Engineer: The target is a bacterial HMA domain-containing protein: MTKIAVPDMMCENCVKRITNALTEADLKFSVSLEEKTVTIDGCENCVKTAVSELEDLGFTPEIP

The starting minibinder is: GLPSPKVALAIKIAKRQVNKDPELLIDKAEAMLKEFTVDEIEEARELVDEAIRREAGEELAEKVIKKLDDVFDKALEEAEKREQ

Modelled complex:
């Protein structure tokens, strides 16, 4: 499992946009507004897809 | 000098978000400013407006700045209450 920090995840609408995008990408994930993280359950390619989706939404994910 | 870390993040959000999803920019601003001091809100207002004018076309920038003006006014009022 890989945690992606998303420091500009500030609100419930942020969580909704992220959840919708990652669900449509058919990823296994969880979102924590409190931690400002997205956790991906999957391979390195799944993590890369998640980062790309977050960037497309205008977020600033921190890439490990 | 350089803006505080909180204000720097607000500027970064405005630059990245205004052309992609301006309504989400407004939502992020509302949530973020609840944690700002009066001084940080006053500093951020001017710098965020400038960032938006540089990143967006005139029509979009004016629309977003007008909506953010209400957000900043409300945030400043609430911060003043907290600080007395």
């Amino acid at each position: 499992m890989t945690k992606i920090a998303v420091p500009d995840m500030m609100c419930e609408n942020c969580v909704k946009r992220i959840t919708n995008a990652l669900t449509e990408a058919d990823l296994k994930f969880s979102v924590s507004l409190e931690e400002k993280t997205v956790t991906i359950d999957g391979c390195e390619n799944c993590v890369k897809t998640a980062v790309s989706e977050l960037e497309d939404l205008g977020f600033t994910p921190e890439i490990p | 000098g350089l803006p505080s870390p909180k204000v720097a993040l607000a500027i970064k959000i405005a630059k990245r978000q205004v052309n992609k999803d301006p309504e989400l920019l407004i939502d992020k601003a509302e949530a973020m400013l609840k944690e700002f001091t009066v001084d940080e809100i006053e500093e951020a207002r001017e710098l965020v407006d400038e960032a938006i004018r540089r990143e967006a076309g005139e029509e979009l920038a004016e629309k977003v700045i007008k909506k953010l003006d209400d957000v900043f006014d409300k945030a400043l009022e609430e911060a003043e209450k907290r600080e007395q």

Analyst: All structures and binding changes here come from computational predictions, not measurements.

Engineer: Briefly, what do the binder replacements K20H and D27S do to predicted binding?

Analyst: They impair it severely. In the starting binder, K20 on helix 1 rests against target G58, and D27 on helix 2 hydrogen-bonds to target N13. The shorter side chains may not reach those partners, but the mutant has no reliable pose to confirm it. The starting design stays.

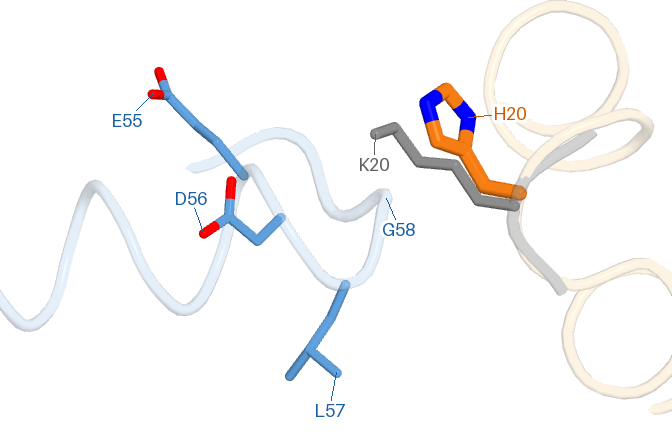
K20H is laid onto the earlier pose, with the old side chain gray, the new one orange and target E55, D56, L57 and G58 blue. The close-ups each come from a single predicted structure, whose polar contacts are dashed; a bond that most other predictions lack is treated as absent in the text.

Engineer: Are L9I and Q17M likely to strengthen binding?

Analyst: No, they are predicted to weaken it greatly, leaving the binder's placement uncertain. On helix 1, L9 touches target M10 and Q17 hydrogen-bonds to the backbone of target L57. Methionine cannot donate that bond, which may matter, though the branched isoleucine could also contribute.

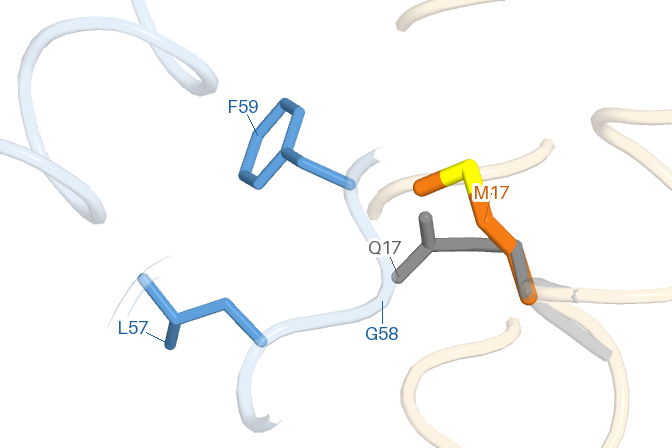
Q17M is overlaid on the earlier pose beside target L57, G58 and F59.

Engineer: Do K12N and K20R reduce the binder's affinity?

Analyst: No, they raise predicted affinity, making this the best design so far. Binder N12 only grazes target T60, where lysine packed. However, R20 keeps the contact with target G58 and adds a hydrogen bond to the D56 backbone, while binder R16 gains one to the G58 backbone. These bonds plausibly explain the gain, although neither replacement is tested alone.

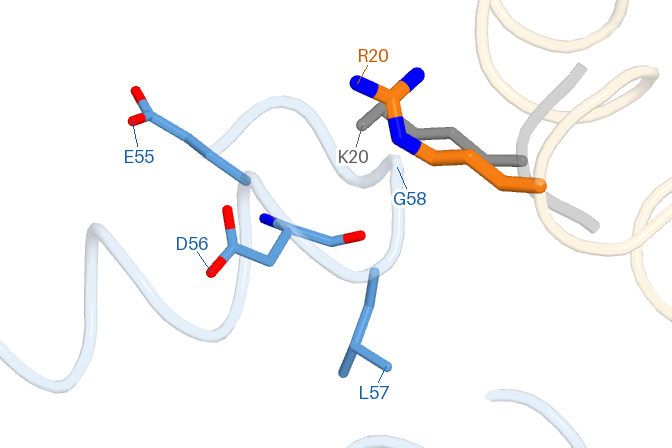
K20R appears with target E55, D56, L57 and G58.

Engineer: Is the mutant with R20Q and D21H predicted to bind more strongly than that design?

Analyst: No, it appears to bind far more weakly, with no dependable pose. It gives up the arginine that bonds to target D56 and the negative charge of D21, a binder loop residue that pairs with target R17. Either loss could be responsible.

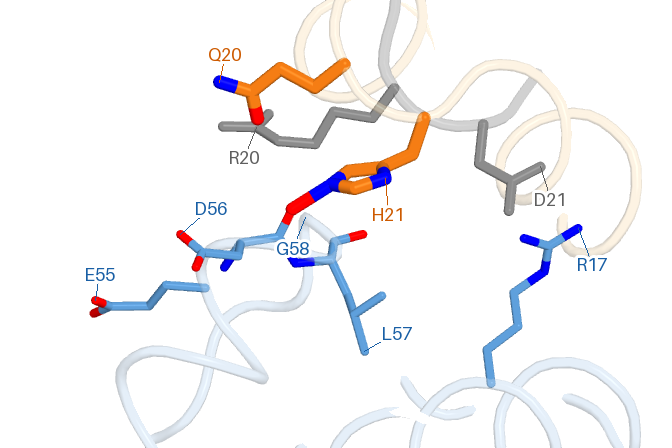
D21H and R20Q are shown with target R17 and E55 through G58.

Engineer: What is the expected effect of D21R and D27Y on binding?

Analyst: A large impairment, with no convincing complex predicted. Arginine at binder position 21 swaps the salt bridge to target R17 for possible repulsion. Tyrosine at 27 may also be too bulky to reproduce the aspartate's hydrogen bond to target N13.

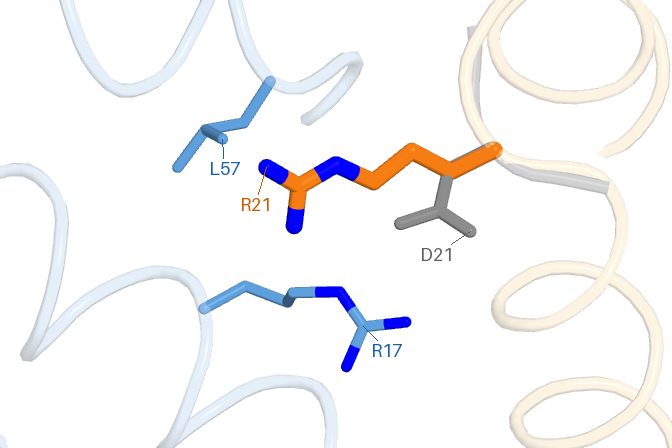
D21R is superimposed on the earlier pose near target R17 and L57.

Engineer: Are L24Y and A31L likely to tighten binding?

Analyst: No, predicted binding is much weaker. Both sit on binder helix 2, where L24 nestles among target N13, C14, R17 and F59, and A31 meets target M10. Enlarging both could crowd the interface, but the mutant's pose is too uncertain to show it.

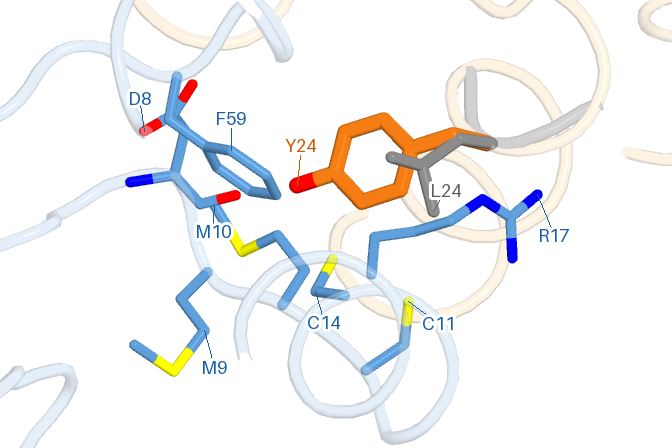
L24Y is laid onto the earlier pose, with target residues including M10, C14, R17 and F59.

Engineer: Do L9M and E42R lower affinity?

Analyst: No, computed affinity rises, and both join the best design so far. Binder M9 lies against target M10 as leucine did, while position 42 on helix 3 has no lasting target contact before or after. Flexible methionine might fit better, or the charge reversal might act indirectly; the contacts don't settle it.

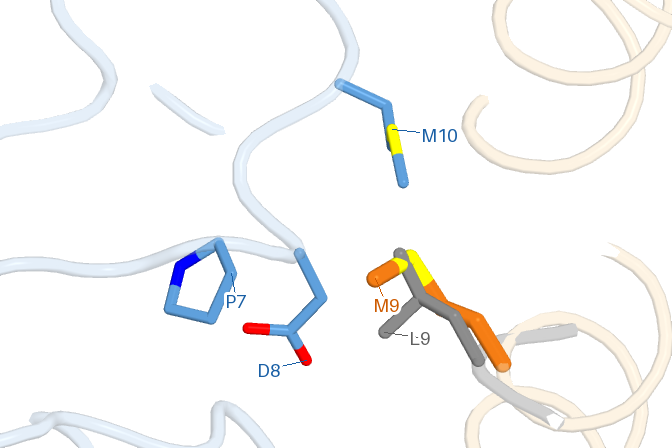
L9M is drawn with target P7, D8 and M10.

Engineer: Is the mutant with K15R and Q17R predicted to bind more strongly?

Analyst: No, it looks far weaker and cannot be placed reliably. Binder K15 has no stable target contact, whereas Q17 bonds to the target L57 backbone and lies against G58. That casts suspicion on Q17R, perhaps too long for the spot, without clearing K15R.

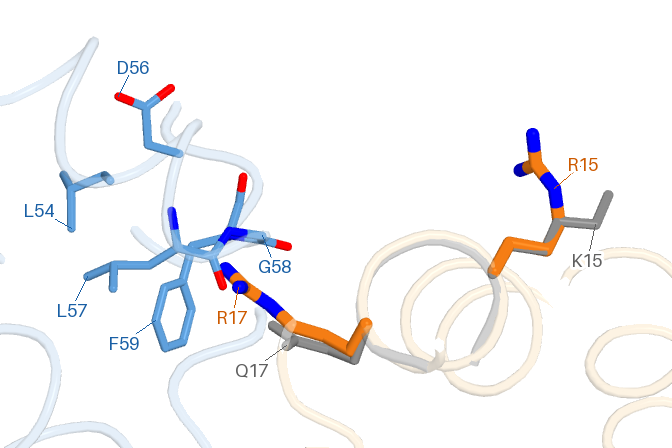
Q17R and K15R are overlaid on the earlier pose near target L54 and D56 through F59.

Engineer: In brief, how do R20F and D27V affect binding?

Analyst: They sharply impair predicted binding, and no clear pose emerges. Binder R20 and D27 hydrogen-bond to target D56 and N13, respectively. Neither new side chain can do that, and added hydrophobic surface seems a poor substitute.

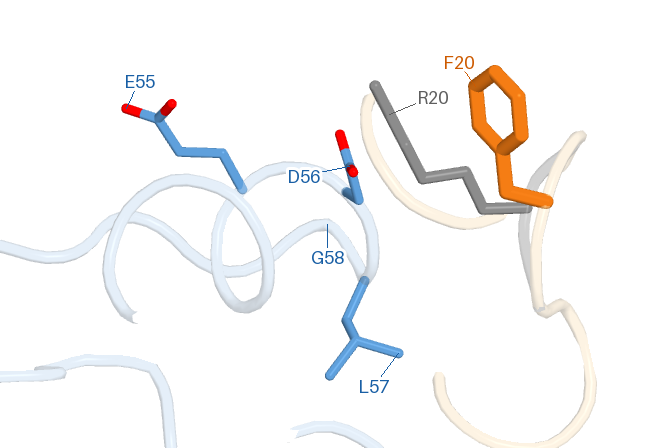
R20F is set on the earlier pose beside target E55 through G58.

Engineer: Are D21E and K28R likely to strengthen binding?

Analyst: No, modelled binding drops steeply, with no trustworthy pose. Binder D21 pairs with target R17, while K28 on helix 2 forms a salt bridge with target D8 and lies against M10, C14 and F59. Both replacements preserve charge, suggesting that length or shape matters in at least one position.

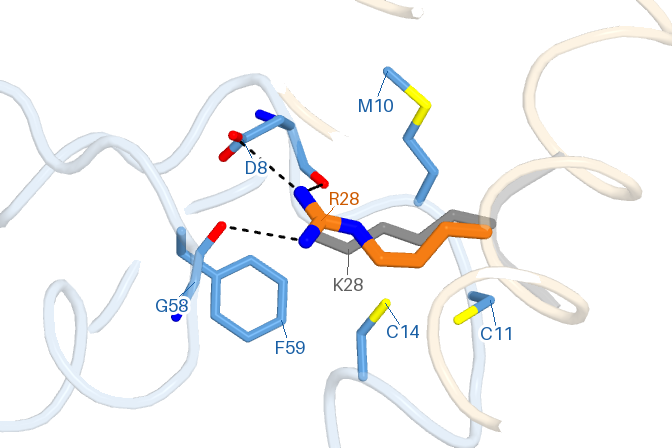
K28R is shown with target residues including D8, M10, C14 and F59.

Engineer: Does K28R paired with R16Y reduce affinity?

Analyst: Yes, predicted affinity falls a long way. Binder R28 keeps the salt bridge to target D8 and bonds to the G58 backbone, but leaves M10. On helix 1, R16 bonded to the backbone of target G58 and F59; Y16 bonds to that of E55 and D56 instead. Binder I13, R20 and M32 also lose their packing against target D8, G58 and M10, respectively. The new hydrogen bonds apparently cannot offset this rearrangement.

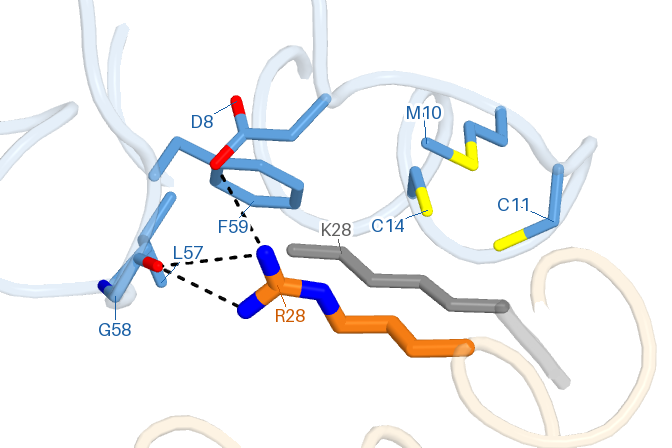
K28R appears with target residues including D8, M10, C14, G58 and F59.

Engineer: Is stronger binding predicted for Q17R with K28N?

Analyst: No, binding appears much weaker, and the arrangement is uncertain. Asparagine is neutral and shorter than binder K28, so it cannot keep the salt bridge to target D8 and probably loses packing. Replacing binder Q17 may disturb its bond to target L57 too.

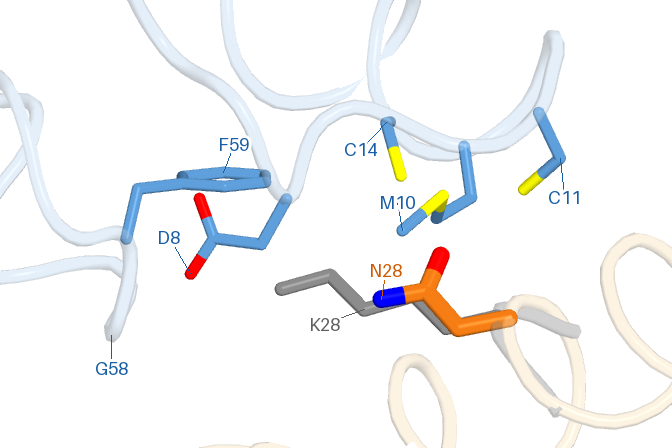
K28N is drawn among target D8, M10, C11, C14, G58 and F59.

Engineer: Briefly, I13Y and M32Y, and binding?

Analyst: Heavily impaired in the prediction. I13 on binder helix 1 touches target D8, and M32 on helix 2 touches target M10. Two aromatic rings may be too bulky against that target loop, although there is no credible pose to inspect.

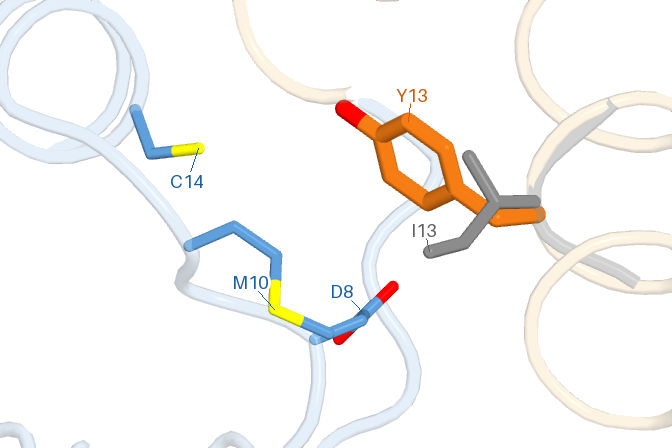
I13Y is superimposed on the earlier pose with target D8, M10 and C14.

Engineer: Are R20Q and A31Q likely to improve binding?

Analyst: No, they are predicted to weaken it greatly. Binder Q20 only brushes target D56, L57 and G58, losing arginine's hydrogen bond. Binder Q31 reaches target C11 as well as M10, and binder M9 and I13 gain packing on that loop, while K28 loses touch with target M10. Extra contacts there seem not to repay the losses, though either replacement could be the cause.

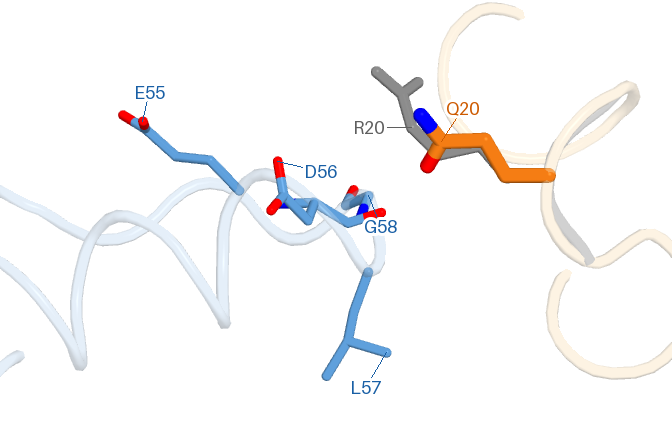
R20Q is shown beside target E55, D56, L57 and G58.

Engineer: Do L2P and P3L reduce affinity?

Analyst: No, they raise modelled affinity, and both are carried into the best design so far. They lie in the binder's N-terminal loop, with no persistent target contact in either version. Moving the proline might alter how the chain enters helix 1, but the contacts don't explain the gain.

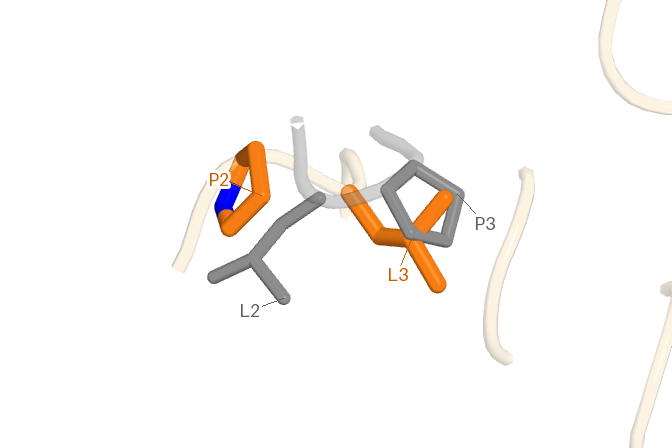
L2P and P3L are shown with no target residue close enough to draw.

Engineer: Is the mutant with R16F and Q17I predicted to bind more tightly?

Analyst: No, it appears far weaker, without a well-defined pose. Binder R16 hydrogen-bonds to the backbone of target G58 and F59, and Q17 to that of L57. Nonpolar side chains would presumably leave those backbone groups without partners.

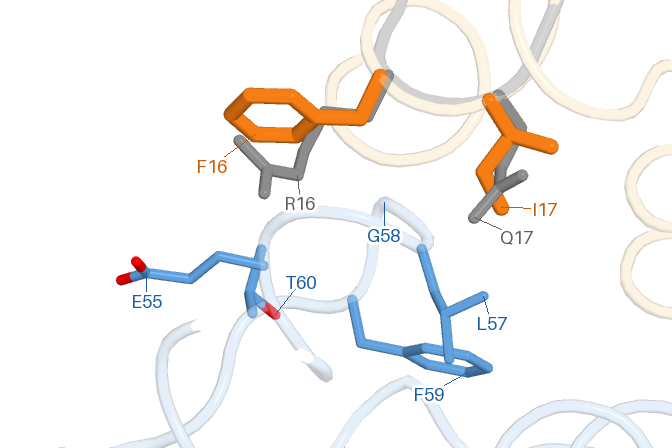
R16F and Q17I are laid onto the earlier pose near target E55 and L57 through T60.

Engineer: What do N12A and Q17I do to binding?

Analyst: They impair predicted binding severely, again leaving the placement unresolved. Binder N12 hardly meets target T60, so losing the bond from binder Q17 to target L57 is the likelier cause. Every mutant replacing Q17 so far fares badly, though always alongside another change.

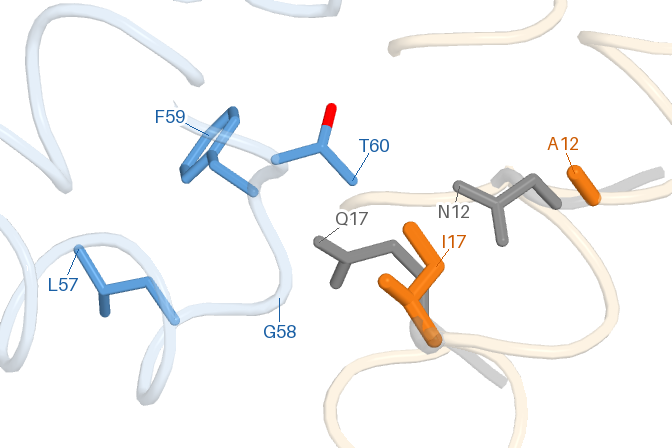
Q17I and N12A appear with target L57, G58, F59 and T60.

Engineer: Are R16L and L24V likely to strengthen binding?

Analyst: No, a large loss is predicted, with no reliable complex. Leucine cannot make binder R16's bonds to the target backbone, and valine may be too short to fill L24's place among target N13, C14, R17 and F59. Both binder helices could lose their grip.

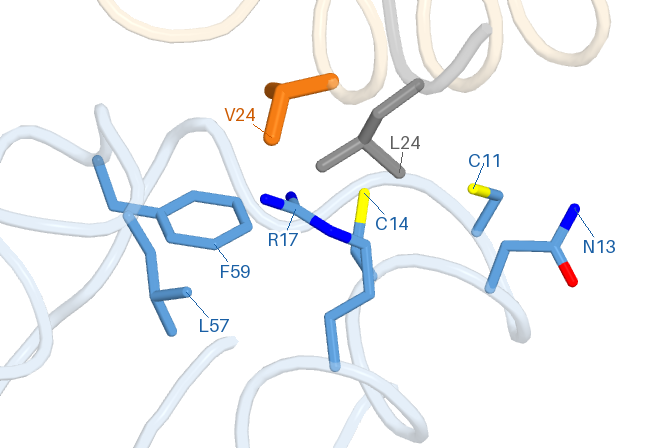
L24V is drawn with target residues including N13, C14, R17 and F59.

Engineer: Do N12Y and D21Y lower affinity?

Analyst: Yes, predicted affinity falls, though less than in the other losses. Binder Y12 packs against target T60, and Y21 against target R17 and L57, with added packing from binder R20, D27 and K28. However, position 21 loses its salt bridge, and binder R16 its bond to target G58. Packing seems to compensate only partly, and neither replacement is kept.

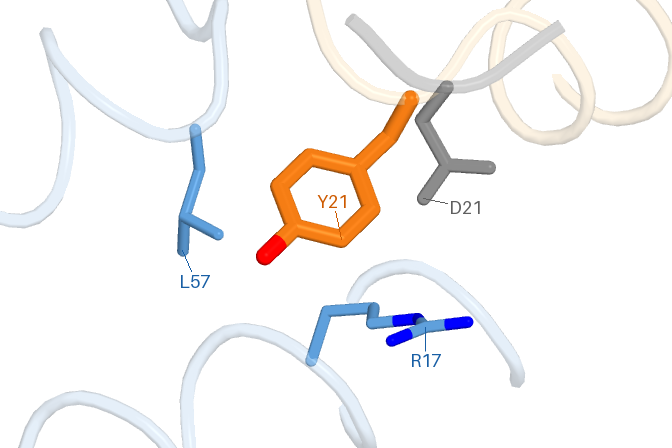
D21Y is shown beside target R17 and L57.

Engineer: Which design is best overall?

Analyst: The one carrying L2P, P3L, L9M, K12N, K20R and E42R. It has a confidently modelled interface and is predicted to bind far better than the start: GPLSPKVAMAINIAKRQVNRDPELLIDKAEAMLKEFTVDEIREARELVDEAIRREAGEELAEKVIKKLDDVFDKALEEAEKREQ

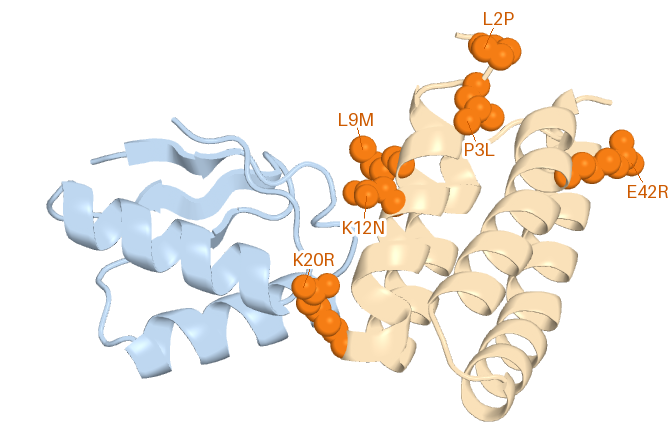
The whole final complex shows the target in pale blue, the binder in pale orange and the side chains that differ from the start as orange spheres.

Engineer: What does this target want from a binder?

Analyst: The predictions favor hydrogen-bond donors on helix 1 that reach the target backbone: binder R16 for G58 and F59, Q17 for L57, and R20 for D56. They also favor aspartates at binder positions 21 and 27, facing target R17 and N13, and lysine at 28, pairing with target D8 while its long chain packs nearby.

For nonpolar contacts, they favor binder L24 against target C14 and F59, binder I13 against target D8, and binder M9, A31 and M32 around target M10.

They disfavor trading the polar contacts for hydrophobic bulk, enlarging the packing residues to tyrosine, or assuming that equal charge means equal fit. Since all replacements come in pairs, each single-position preference remains an inference.